# A nanobody against a Mor transcription activator domain-containing protein

The target is a Mor transcription activator domain-containing protein from Hyphomicrobiales.

Target sequence: MSDELRSAELLHLLGQADFVRLAETYGGRRLYVPASSDDTALAKDLGATAAKKLARRYSGSYIRVPLARELRARQYREAGASNGDIAGRLGITETGVDKLFRRMPDKPVKGSRDPRQTDLFSSN

Starting nanobody, numbered sequentially along the chain: EVQLVESGGGLVQPGRSLTLSCAASGFTISNRVVGWYRQAPGKQRELVAAIMSGKGAAADSVKGRFTISRDNAKNSIYLQMNSLRPEDTALYYCAATEGSYYEFYWGQGTQVTVSS

Every structure and outcome described here comes from computational prediction rather than measurement.

## CDR2 and the neighbouring loops

The first step swaps the binder's Ala50 to Tyr, and predicted affinity is far lower. In CDR2, the alanine only grazes target Glu4, Leu5 and Ala8; with tyrosine, no reliable binding pose emerges. There is probably too little room for a ring against this helix. The starting design stays as the template for the next swap.

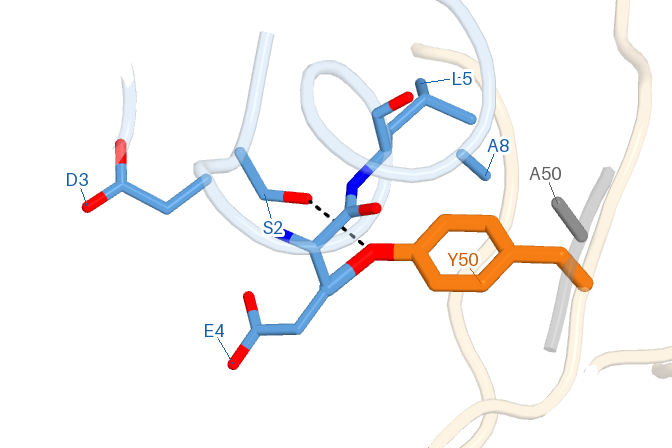
Ala50 to Tyr, with the old side chain gray, the new one orange and target residues, including Glu4, Leu5 and Ala8, blue. Dashes in these pictures mark polar contacts in a single prediction; the discussion ignores those that don't recur across predictions.

Next comes Met52 to Ile, which scores below the template. Met52 rests against target Glu4, Ser7 and Leu71, with a backbone hydrogen bond to Glu4. Isoleucine branches close to the backbone and may fit this arrangement less easily, but the pose is too uncertain to tell.

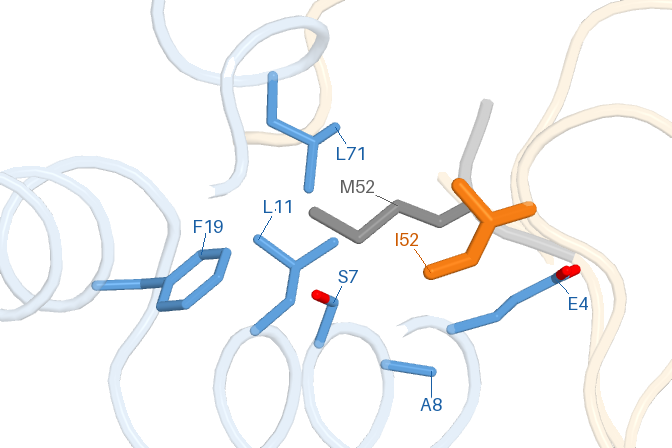
Met52 to Ile, with target Glu4, Ser7 and Leu71.

Pairing Val33 to Leu in CDR1 with Tyr101 to Met in CDR3 has a negative predicted effect. Val33 meets target Ala8 and Leu11 and makes a backbone hydrogen bond to His12; leucine keeps only Ala8. Met101 loses the tyrosine's faint contacts. The binder shifts, and its Tyr37 no longer hydrogen-bonds to target His12. Either swap could be responsible.

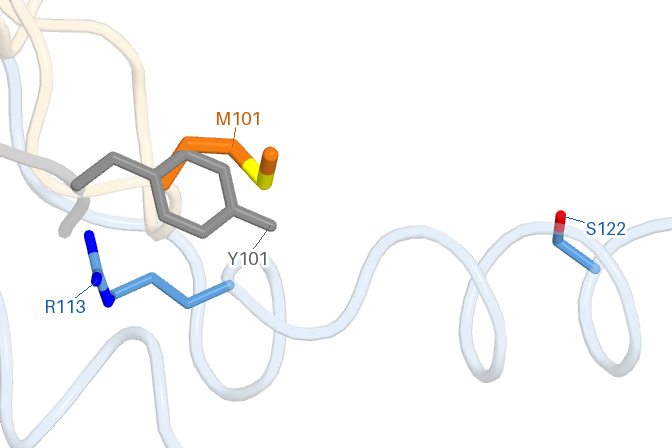
Tyr101 to Met, with target Arg113 and Ser122.

Met52 to Ile returns alongside Phe104 to Ile in CDR3, and the pair scores far above the template. In a shifted pose, Ile52 lies against target Glu4, Ala8 and Leu71, while Ile104 keeps target His12 and trades Leu11 for Gly15. Elsewhere, binder Asn31 gains a backbone hydrogen bond to target Arg74, binder Arg70 a salt bridge with target Asp106, and binder Ala95 a contact with target His12. Since Ile52 alone is unfavorable, Ile104 makes the difference in this background, perhaps because a smaller side chain lets the binder resettle. Whether it would help alone is untested. Both swaps enter the template.

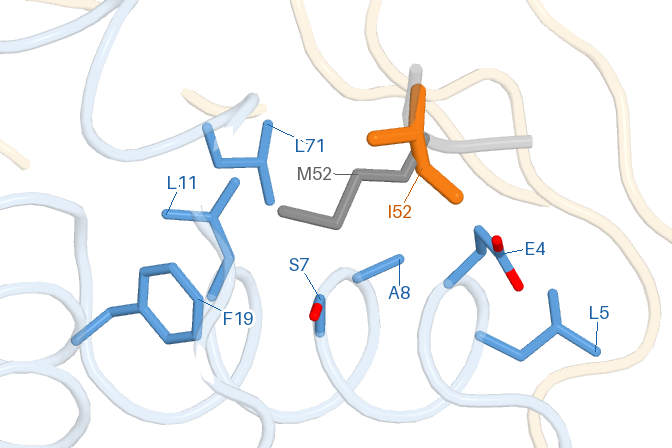
Met52 to Ile, with target Glu4, Ala8 and Leu71.

## Around the middle of CDR3

Ser100 to Asn scores level with the template. Serine brushes target Arg113 and Asp114, whereas asparagine finds no lasting partner. Binder Tyr102 also loses its hydrogen bond to target Arg113, which suggests that bond contributes little.

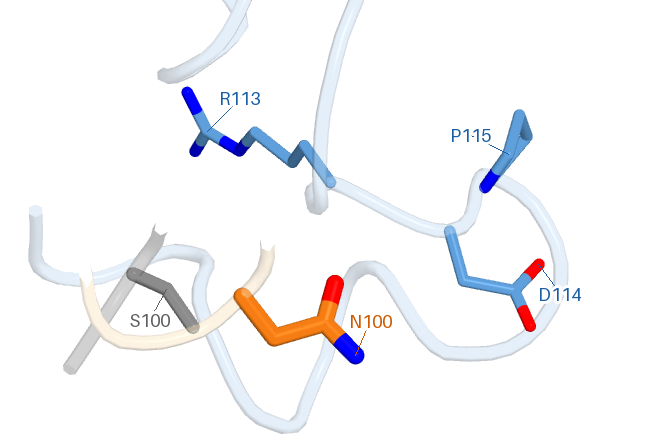
Ser100 to Asn, with target Arg113, Asp114 and Pro115.

For Tyr102 to Leu, the predicted effect is neutral. Leucine gives up the ring's contacts with target Gln16, Ala17 and Arg113, hydrogen bond included, while binder Val33 picks up target Leu71. Either the changes offset each other or the ring is dispensable. The template keeps Ser100 and Tyr102.

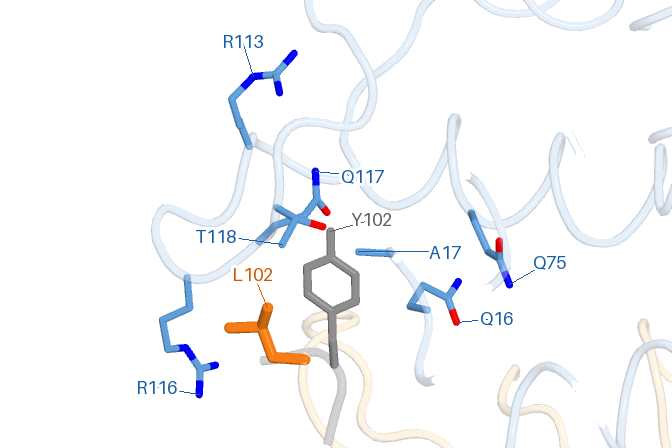
Tyr102 to Leu, with target Gln16, Ala17 and Arg113.

A step combining Ala50 to Gly with Gly99 to Asp is inferior by the score. Gly50 loses a light touch on target Ala8, and Asp99 finds no stable contact, though the glycine it replaces lies near target Arg113. The binder's links from Asn31 and Arg70 to target Arg74 and Asp106 also disappear. Adding or removing glycine alters backbone freedom, so either swap might unsettle the loops.

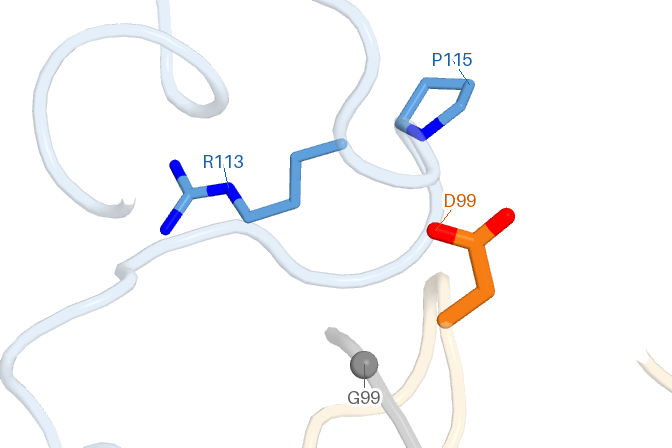
Gly99 to Asp, with target Arg113 and Pro115.

## The surface around target Glu70 and Asp106

With Asn31 to Glu in CDR1, predicted affinity is lower. The backbone hydrogen bond to target Arg74 gives way to contact with target Asp106, bringing two negative charges together. Their repulsion plausibly outweighs the new contacts of binder Val33 with target His12 and binder Ile52 with target Ser7.

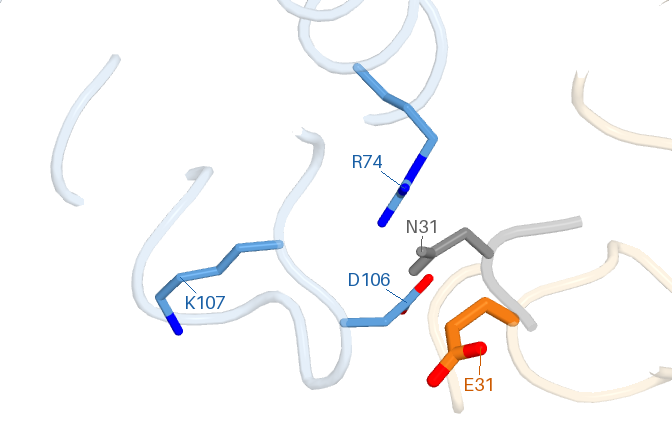
Asn31 to Glu, with target Arg74, Asp106 and Lys107.

Lys55 to Arg in CDR2 is superior by the score. Arginine preserves the salt bridge with target Glu70 and the contact with Pro105, and adds a hydrogen bond to the backbone of target Arg103. Its broad guanidinium group may serve several partners more easily than lysine's amine. Binder Ser53 also gains a backbone-to-backbone hydrogen bond with target Asp106, although binder Asn31 and Tyr102 lose their bonds to target Arg74 and Arg113. Arg55 is carried forward.

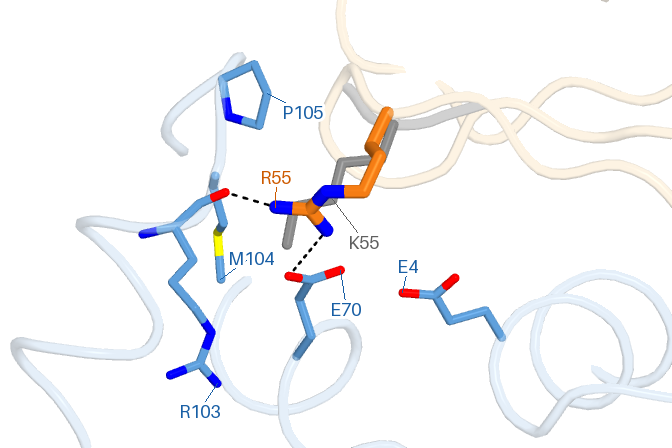
Lys55 to Arg, with target Glu70, Arg103 and Pro105.

Together, Ser53 to Asn and Tyr101 to Gly leave predicted affinity about the same. Ser53 contacts target Glu70, Arg74, Met104 and Asp106; asparagine retains only Glu70. Position 101 skims target Gln16 and Gln117 with or without its ring. Binder Arg55 loses its bond to target Arg103, and binder Arg70 its salt bridge, so neither link appears essential. The template is unchanged.

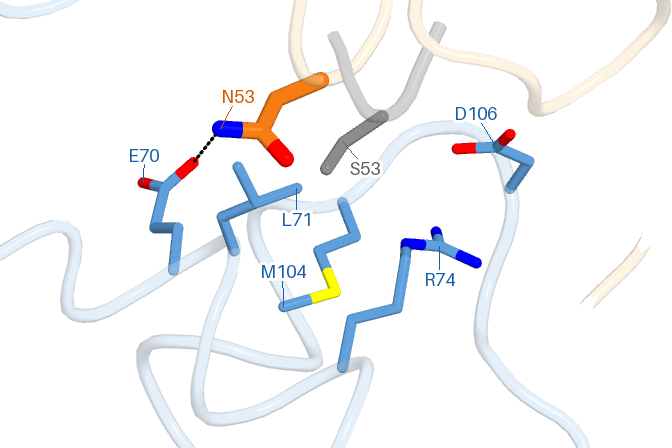
Ser53 to Asn, with target Glu70, Arg74, Met104 and Asp106.

## Beside target His12

The predicted effect of Ala95 to Ser, at the base of CDR3, is negative. Alanine's packing against target His12 becomes a hydrogen bond, and binder Val33 also gains packing there. A hydroxyl must shed water to enter an interface, and the new bond may not repay that cost.

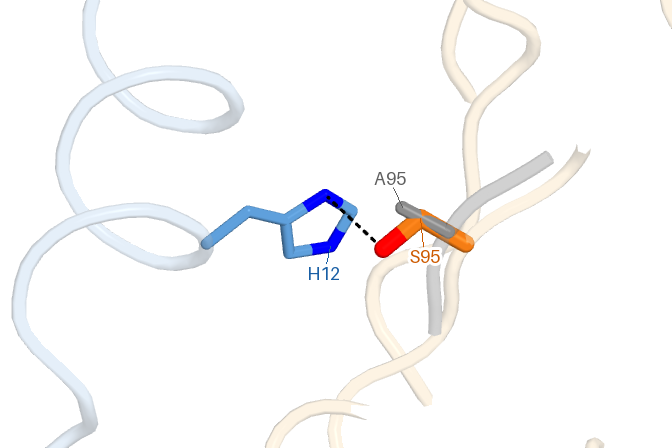
Ala95 to Ser, with target His12.

Val34 to Leu in CDR1 plus Ala96 to Thr in CDR3 scores about even with the template. Both positions remain at the fringe of target His12. Hydrogen bonds appear from binder Asn31 to target Arg74 and from the backbone of binder Gly54 to target Asp106, without evident benefit. Neither swap is kept.

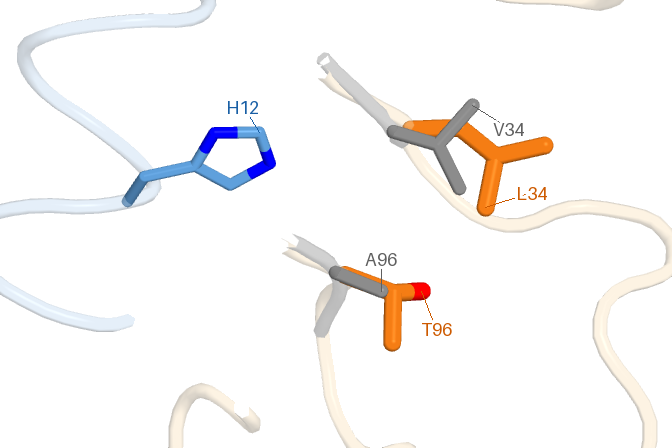
Val34 to Leu and Ala96 to Thr, with target His12.

## Across CDR1 and CDR2

Ala50 to Trp with Gly54 to Leu scores far below the template. The small original residues sit lightly against the target, Ala50 by Leu5 and Ala8 and Gly54 by Pro105 and Asp106. The variant cannot be placed reliably. Crowding at position 50 would agree with the tyrosine result, but Leu54 may contribute.

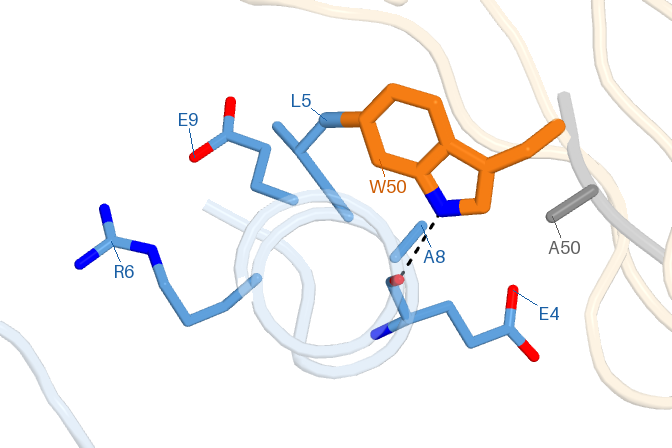
Ala50 to Trp, with target Leu5, Ala8 and Glu9.

After Val33 to Tyr and Gly54 to Ala, predicted affinity is much lower. Tyr33 keeps target Leu11 and reaches Leu71, but loses Ala8 and the backbone bond to His12. Ala54 makes only glancing contacts. Binder Ile52 and Ser53 gain backbone bonds to target Glu4, while Ser53 leaves target Met104 and Asp106 and binder Arg55 loses its salt bridge. Added bulk at either position may displace CDR2.

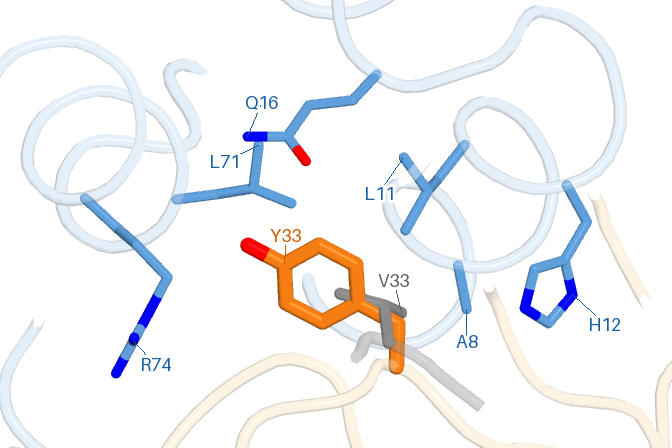
Val33 to Tyr, with target Ala8, Leu11, His12 and Leu71.

Ala58 to Tyr has essentially no predicted effect. Either side chain only grazes target Leu5, though binder Leu47 gains contact with target Ala8. This spot seems to have room for a ring but little use for one, and Ala58 stays.

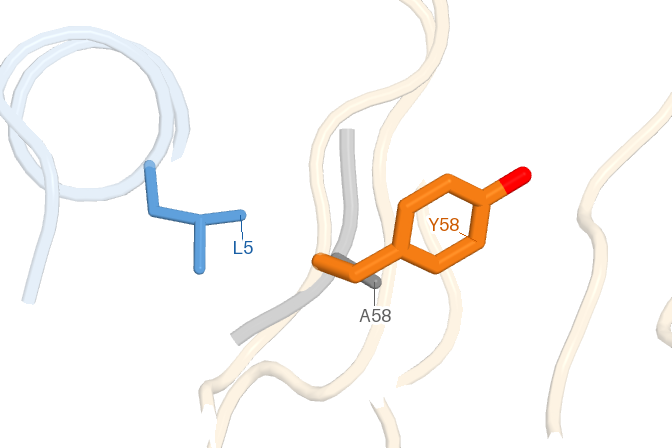
Ala58 to Tyr, with target Leu5.

Combining Val34 to Asn with Ser53 to Leu is superior by the score. Position 34 still lies at the edge of target His12. Leu53 keeps target Glu70 and exchanges Arg74, Met104 and Asp106 for Leu71, a natural hydrophobic partner. In CDR1, Asn31 gains a hydrogen bond to target Asp106, and binder Arg32 forms a salt bridge with target Glu78 despite approaching the like-charged Arg74. Binder Arg70 loses its salt bridge, and binder Thr97 and Ile104 leave target Leu11 and Gly15, respectively. The gain could reflect hydrophobic packing or the new CDR1 contacts, and neither swap can be credited alone. Both are kept.

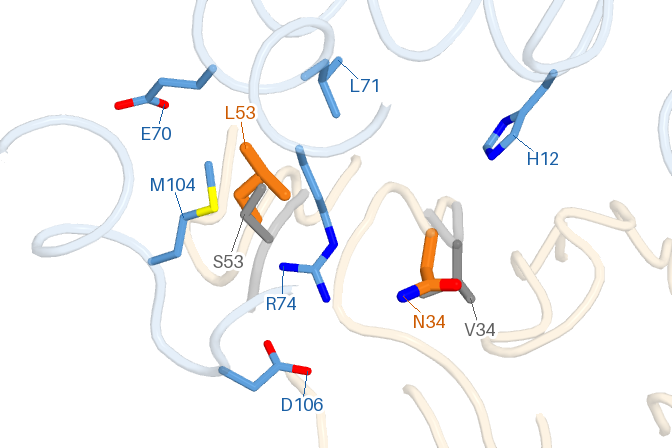
Ser53 to Leu and Val34 to Asn, with target His12, Glu70 and Leu71.

## The whole interface

The best design carries Val34 to Asn, Met52 to Ile, Ser53 to Leu, Lys55 to Arg and Phe104 to Ile. It scores far above the start, and its interface is predicted with confidence.

Final sequence: EVQLVESGGGLVQPGRSLTLSCAASGFTISNRVNGWYRQAPGKQRELVAAIILGRGAAADSVKGRFTISRDNAKNSIYLQMNSLRPEDTALYYCAATEGSYYEIYWGQGTQVTVSS

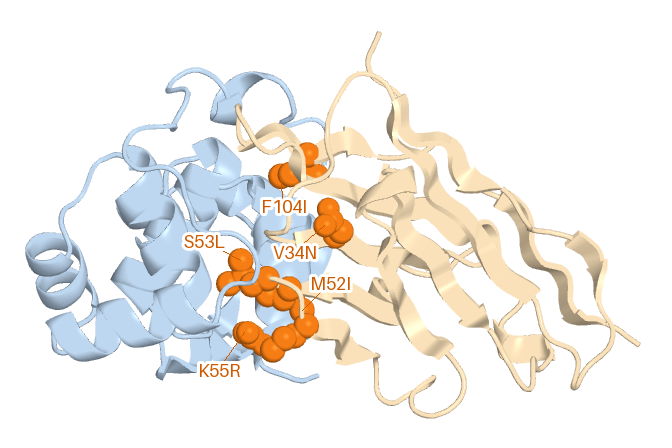
The final complex, with the target pale blue, the binder pale orange and side chains that differ from the start as orange spheres.

The predictions favor compact hydrophobic side chains over target Ala8, Leu11, His12 and Leu71. The binder supplies Val33, Ala95, Ile52 paired with Ile104, and Leu53, tested only alongside Asn34. Its framework adds Tyr37 and Trp106 at target His12 and Leu47 at target Leu5 and Glu9, though no step varies these. Facing target Glu70, a positive residue at binder position 55 fits, with arginine preferred to lysine.

The predictions disfavor a large ring at binder position 50, a negative charge at 31 and a hydroxyl at 95. Enlarging position 33 also looks risky, on the evidence of paired swaps. Positions 58 and 100 to 102 tolerate the swaps tried without gaining from them. On this target, a close fit appears to matter more to predicted affinity than an extra hydrogen bond.